# Designing a minibinder against a Hyphomicrobiales receiver domain

The target is a response regulator receiver domain-containing protein from Hyphomicrobiales, possibly just one domain of it: MACKILIVEDEFIVATEIEYLVAESGNEPVGIAADMPAARRLADKADVAFVDLNLRDGPTGHEIGRMLAQEHNVTVIYITANPSQLGRGVPGTLGVIPKPVTEHEMTEAINFAIAVRTVMDSPIRVPAPSRLRLFSFNDGEGAVA

The starting design is a 63-residue minibinder: SVENYIALFKAFAIRMRYYAEDDEEYDDMLRELARRILAQLDDPEEREAFKRFYRRFMRRRRA

The predicted pose of the binder on its target:
Amino acid sequence: MACKILIVEDEFIVATEIEYLVAESGNEPVGIAADMPAARRLADKADVAFVDLNLRDGPTGHEIGRMLAQEHNVTVIYITANPSQLGRGVPGTLGVIPKPVTEHEMTEAINFAIAVRTVMDSPIRVPAPSRLRLFSFNDGEGAVA
Amino acid sequence: SVENYIALFKAFAIRMRYYAEDDEEYDDMLRELARRILAQLDDPEEREAFKRFYRRFMRRRRA
Repeated sequence: MACKILIVEDEFIVATEIEYLVAESGNEPVGIAADMPAARRLADKADVAFVDLNLRDGPTGHEIGRMLAQEHNVTVIYITANPSQLGRGVPGTLGVIPKPVTEHEMTEAINFAIAVRTVMDSPIRVPAPSRLRLFSFNDGEGAVA
Repeated sequence: SVENYIALFKAFAIRMRYYAEDDEEYDDMLRELARRILAQLDDPEEREAFKRFYRRFMRRRRA
């Protein structure tokens, strides 16, 4: 059940730490994109993406996440120090986890994103990260635990 | 717990709302997922909690 995972992050040490966790979870890190042009080049290679908002080319992460989800059917979770900047969310993307993210939280995020993509084959009981805020039309029903 | 399945259902619905071709396909996908989740739930209280969530979600999904 290996997934191809794109990391959109301009801080190299953070990006390589996430890349390591992706590989350790048995999945394939397809690359690290620090800006929109790099993300666009890698978009067709990804099943899942973790996207920061503030990148080398400015605050382009919001648009990168939208492009990946809407144009390339990529399952997107944002990871950012500024989660409130996403408001009610970005159509097509799943949600946001605030930085800093622990290794455990990152592993849960990876497994949850995979479970979402494979759910019609087998609904796997997988915990969502407690700090993941799903962008939902039903936000009043409570956040994912 | 049933909250894990509820989160999974919500995330699937978020993703498929944009991907599904029309409202009928979207509803069919959600109904099929609900059937599969209910097949995994043995506890009557969990089954009823999921059904309550599902009925509420389906009423609100386009309102």

The site takes in a helical stretch of the target from F112 to M120, the following loop around P123 to A128, and a neighboring patch that includes Q70, N73, T75, G92 and L94. The binder lays helix 1 across this surface, while helix 2 meets target V119 and M120. Throughout, positions up to 63 are the binder's, and higher numbers are the target's.

All structures and all verdicts on binding here come from prediction, with nothing measured. Each round applies its changes to the current lead, the best design up to that point, and is judged against it.

## Helices 2 and 3

Round 1 combines L33Q with R60T, and the predicted effect is strongly negative. In the starting design, binder L33 rests against target V119 and M120, while R60 in helix 3 only grazes target N138 and E141. The variant cannot be placed reliably on the target, so there are no new contacts to read. Putting a polar amide against two hydrophobic side chains is the likelier problem, although the changes are not tested separately.

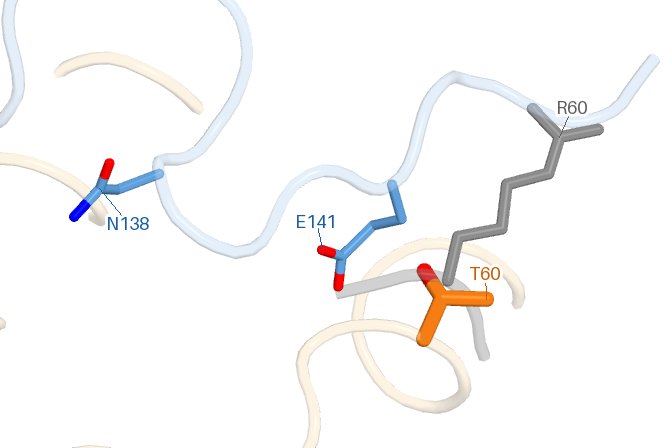
R60T near target N138 and E141, with the old side chain in gray, the new one in orange and target residues in blue. Throughout, dashed lines are the polar contacts of just the one model drawn; the text counts only contacts that most of the models share.

Round 2 tries L33D and R60G, which are expected to hurt badly. Again no dependable complex emerges. Aspartate would bring a charge to the nonpolar surface that leucine covers, and glycine may loosen helix 3. The starting design remains the current lead.

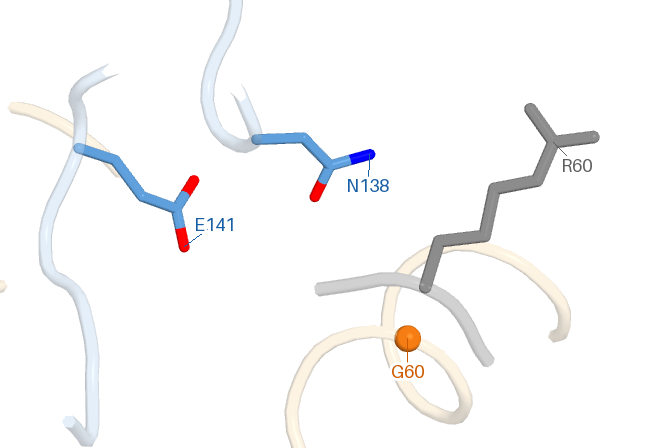
R60G, shown with target N138 and E141.

## Along helix 1

In round 3, Y5F and R15P have a large negative predicted effect, and the pair is dropped. Binder Y5 lies against target P123 and R125. Binder R15 hydrogen-bonds to target N73 and T75 and leans on R117, despite their shared positive charge. Proline cannot make those side-chain bonds and tends to break a helix, which could explain why the variant has no convincing placement. Any effect of losing the tyrosine hydroxyl is hidden.

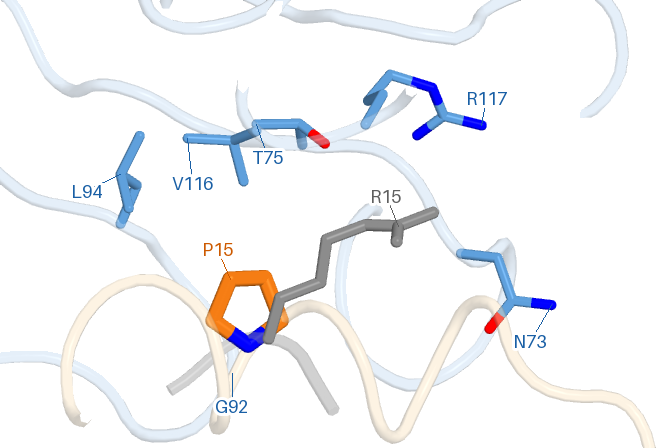
R15P among target N73, T75, G92, L94, V116 and R117.

Round 4 brings N4D and A7N, a pair that is expected to help. D4 keeps the contacts with target R125 and V126 and adds P127. N7 stays against target F112 and reaches A128, and binder L8 now touches F112 as well.

An acidic side chain plausibly suits both the first turn of a helix and the neighborhood of R125, though no salt bridge from D4 is seen. Asparagine has more reach than alanine. Either change could be responsible, and both go into the current lead.

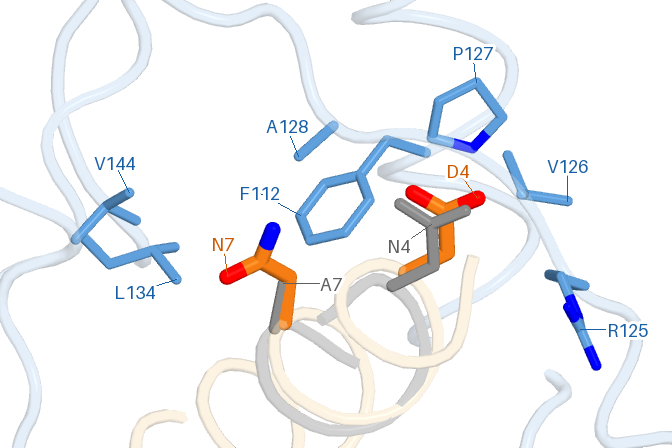
N4D and A7N beside target F112, L134 and the loop from R125 to A128.

For round 5, the changes are Y5W and R61L, and the predicted effect is positive. In the current lead, Y5 contacts target P123 and R125 and hydrogen-bonds to the P123 backbone. Tryptophan gives up that bond but spreads over I124 too. In helix 3, L61 meets target F137, where arginine had no lasting contact.

The added nonpolar coverage may outweigh the losses, which include binder L8's contact with target V119 and a salt bridge from binder E46 to target R125. Both changes are carried forward.

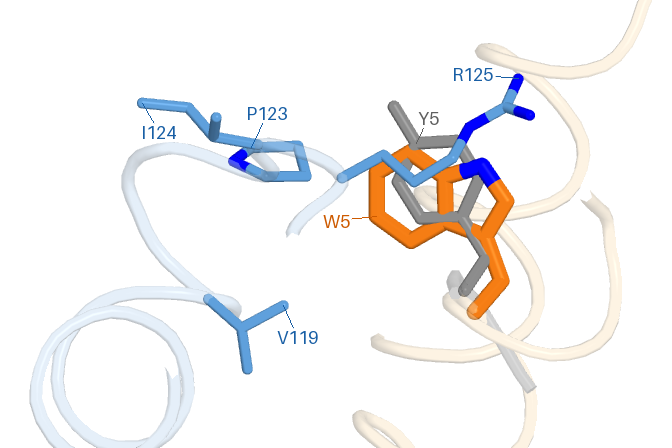
Y5W with target V119, P123, I124 and R125.

Round 6 pairs D4F with I14V and is expected to hurt a great deal. Binder D4 sits along target R125 to P127, and I14 covers target L94. After the changes, no reliable binding arrangement is found. A phenyl ring may be too bulky or too nonpolar beside that loop, and valine offers less reach toward L94. Neither change is kept.

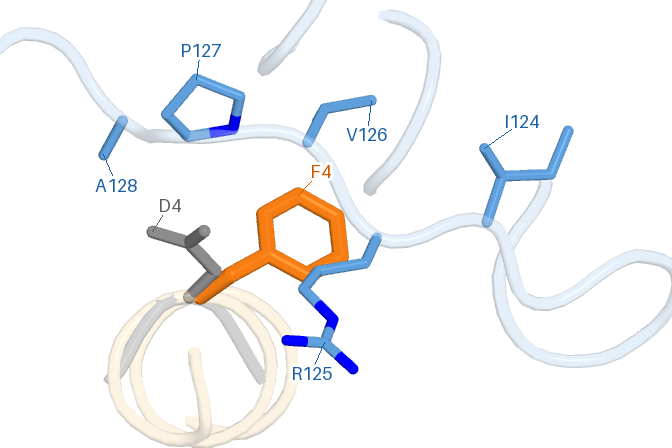
D4F, with the variant overlaid on the earlier design's pose, beside target I124 to A128.

Y18I and Y19L come in round 7, with a positive predicted effect. I18 retains target Q70 and G92 but lets go of P91, and L19 touches target N73 as the tyrosine did. Elsewhere, binder R15 gains contact with target V116, while binder R17 loses target F137.

The direct contacts do not readily explain the gain. Smaller aliphatic side chains may simply let this end of the helix settle better. This variant becomes the current lead.

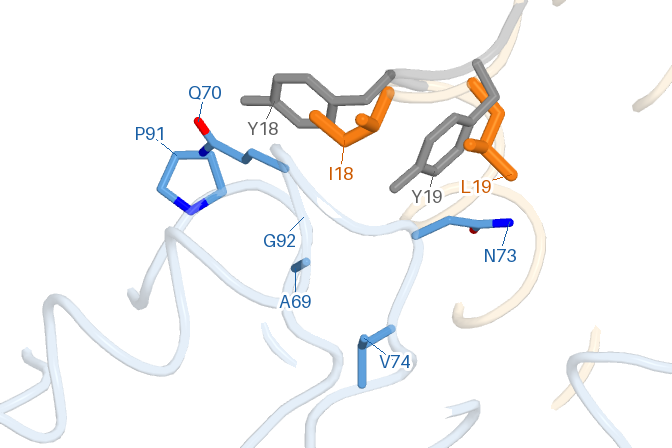
Y18I and Y19L near target A69, Q70, N73, V74, P91 and G92.

## The middle of helix 1 and the neighboring helices

Round 8 introduces F12V and I14M, which are expected to hurt. Binder F12 spans target V119 and M120, whereas valine touches V116 and V119. M14 keeps target G92 but trades L94 for P91, F135 and F137.

The surrounding contacts shuffle too. Binder L8 moves from target F112 to V119, R15 gains L94 and stops leaning on R117, A11 loses V116, and M16 picks up M120. This suggests that the helix sits less well on the central hydrophobic patch, even with new contacts elsewhere. The current lead stands.

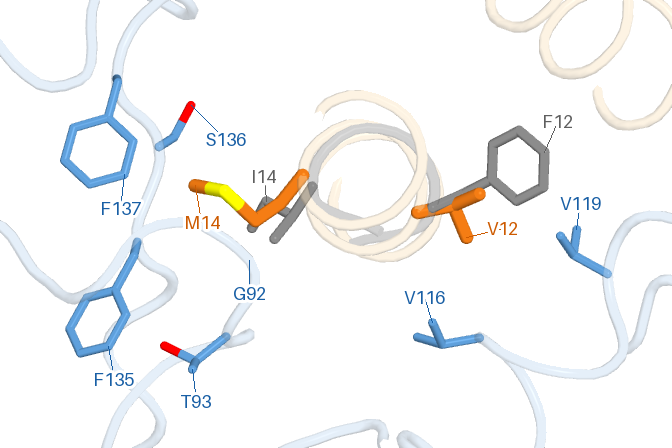
I14M and F12V with target G92, V116, V119, F135 and F137.

With R15K and R17G in round 9, the predicted effect is strongly negative. Binder R15 bonds to target N73 and T75 and lies against V116 and R117, while R17 has no persistent partner. The variant yields no trustworthy complex and is discarded. Lysine preserves charge but lacks arginine's flat, branched set of hydrogen-bond donors, which may matter here. However, a glycine within helix 1 could be damaging by itself.

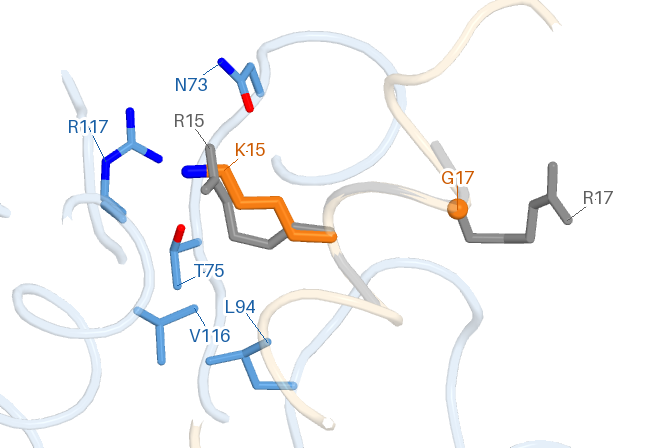
R15K and R17G, superimposed on the earlier design's pose, with target N73, T75, L94, V116 and R117.

Round 10 tests E32T and R56V, and the predicted effect is essentially neutral. Threonine touches target M120 just as glutamate does, and neither residue at binder position 56 holds a contact with the target. The charge at 32 therefore seems dispensable, at least in this pairing. The current lead is unchanged.

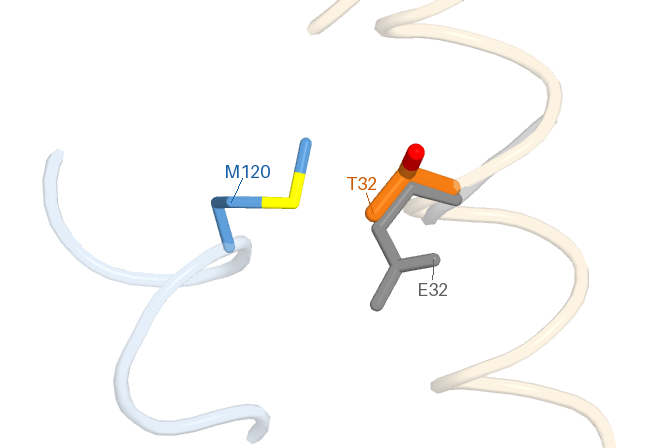
E32T next to target M120.

Round 11, R15E with L33I, is expected to hurt severely. There is no credible bound structure to inspect, and the pair is set aside. Glutamate might look attractive near target R117, but it is shorter than arginine and cannot donate hydrogen bonds to target N73 and T75. Isoleucine also alters the shape presented to target V119 and M120, so the charge reversal cannot take all the blame.

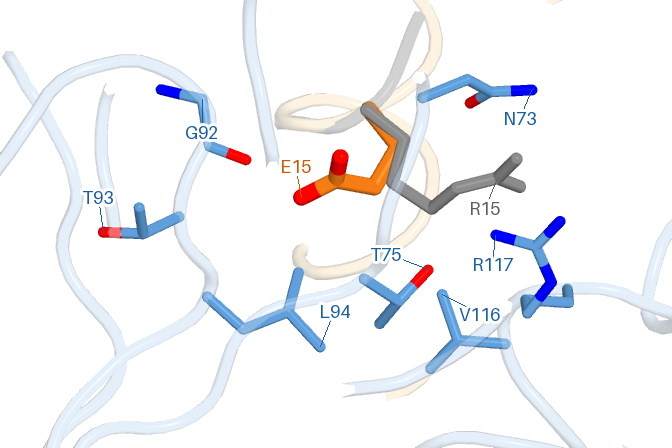
R15E, overlaid on the earlier design's pose, with target N73, T75, L94, V116 and R117.

In round 12, R56E and R60K are expected to make little difference. Binder position 56 still has no regular partner. R60 rests on target G140 in the current lead, while lysine only brushes D139. This part of helix 3 appears tolerant, which fits the suspicion that L33 matters more in rounds 1 and 2. Neither change is adopted.

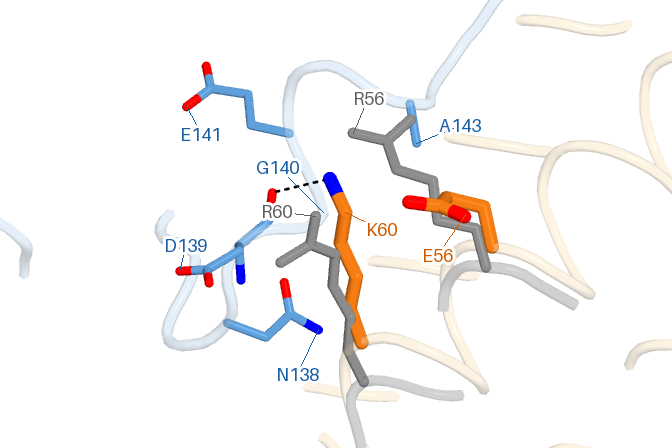
R60K and R56E with target N138 to E141 and A143.

## Helix 1 against the target helix and loops

Round 13 makes S1Y and A11M, for a large negative predicted effect. Binder S1 hardly reaches target R125, but A11 nestles among target L94, F112 and V116. The variant has no well-defined position on the target and is not kept. A reasonable inference is that methionine, although hydrophobic, is too large for the space alanine occupies.

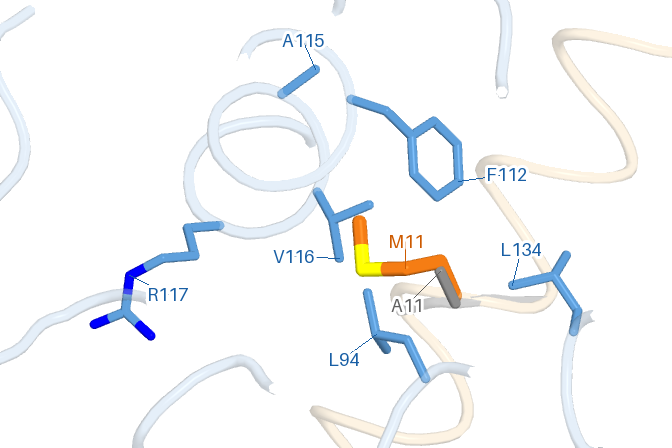
A11M, placed on the earlier design's pose, among target L94, F112, A115, V116, R117 and L134.

F12E and E32Q, the changes in round 14, are expected to hurt greatly. Binder F12 covers target V119 and M120, and E32 also touches M120. The variant cannot be positioned with confidence, so the current lead stays. Since position 32 accepts threonine in round 10, the more probable cause is replacing an aromatic ring with a carboxylate on a hydrophobic surface.

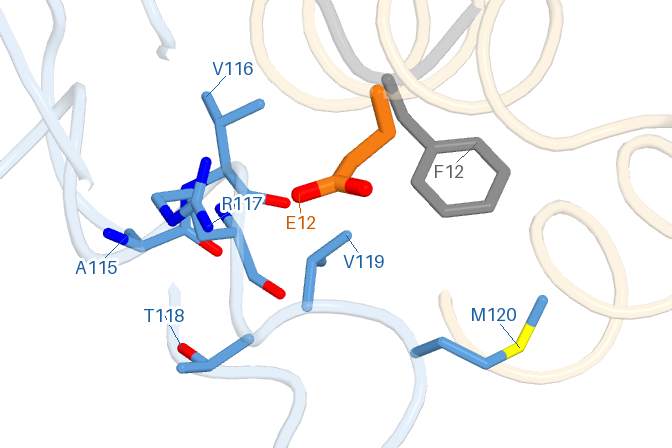
F12E, superimposed on the earlier design's pose, along target A115 to M120.

Round 15 combines D4F with A11T, and the predicted effect is sharply negative. In the current lead, D4 follows target R125 to P127 and A11 fits against target L94, F112 and V116. The variant gives no reliable contacts to compare and is dropped. Threonine's branched, polar side chain may crowd that space. Still, D4F also appears in round 6 and could account for both results.

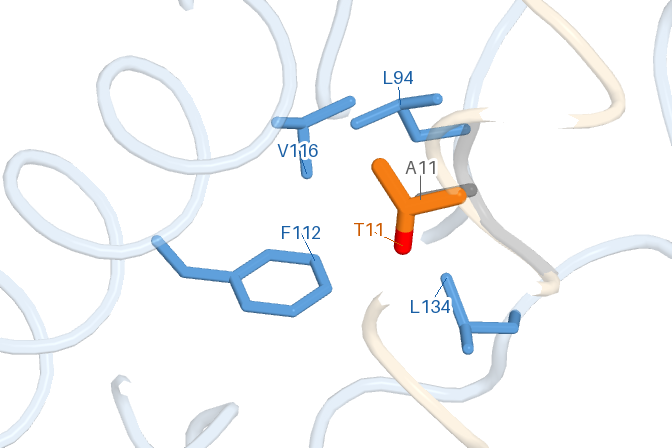
A11T, overlaid on the earlier design's pose, with target L94, F112, V116 and L134.

Round 16 tries W5Q and L19Y, which together are expected to hurt. Where tryptophan covers target P123, I124 and R125, glutamine merely skims I124 and R125. The restored Y19 keeps contact with target N73 and hydrogen-bonds to it and to the A69 backbone. Meanwhile, binder I14 loses target G92, and R15 loses V116. The new hydrogen bonds apparently do not make up for the lost packing, and W5 and L19 stay.

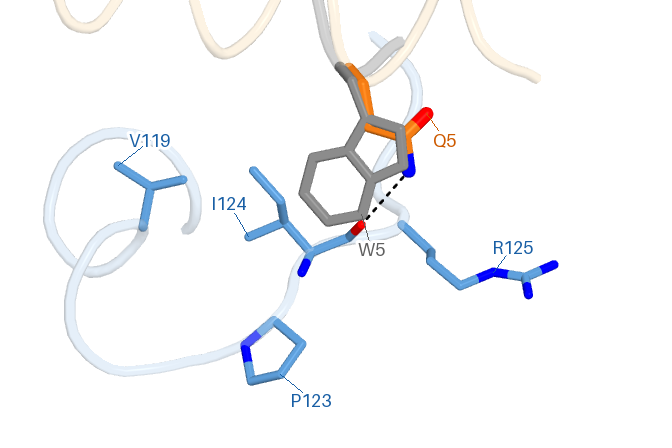
W5Q beside target V119, P123, I124 and R125.

## The whole interface

The best design overall is the one from round 7: SVEDWINLFKAFAIRMRILAEDDEEYDDMLRELARRILAQLDDPEEREAFKRFYRRFMRRLRA

It carries N4D, Y5W, A7N, Y18I, Y19L and R61L. Their combined predicted effect relative to the start is strongly positive, and the interface is modelled with confidence. In this complex, helix 3 touches target D139 and G140 through binder F57 and R60. The L61 contact from round 5 is no longer among the steady ones.

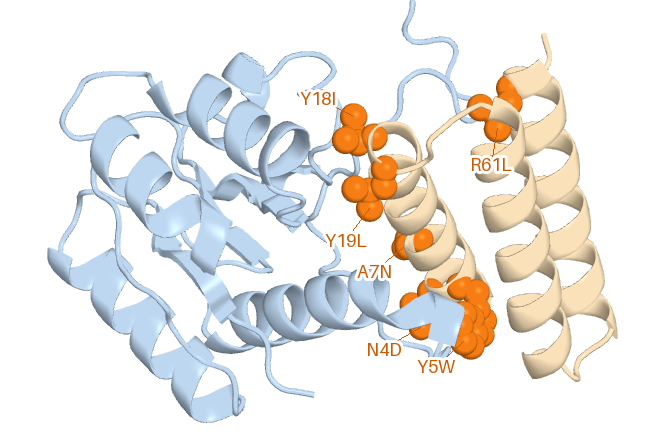
The whole final complex, with the target in pale blue, the binder in pale orange and side chains that differ from the start as orange spheres.

Because the changes come in pairs, preferences at single positions are inferences. The predictions favor a binder whose helix 1 carries most of the interface through a closely fitted hydrophobic center. That means L8 against target F112, A115 and V116, a small A11 among L94, F112 and V116, and I14 over L94. Aromatic F12 and helix 2's L33 cover target V119 and M120, with binder R36 bonding to the M120 backbone. Arginine is favored at binder position 15, where it bonds to target N73 and T75 despite the nearby R117.

Toward the target's P123 to A128 loop, the predictions favor small polar side chains at binder positions 4 and 7 and a broad tryptophan at 5. At the other end of the helix, they favor aliphatic residues at 18 and 19. Binder positions 32, 56 and 60 leave some freedom. The predictions argue against polar or charged replacements at 12 and 33, added bulk at 4 and 11, replacing R15, and proline or glycine within helix 1.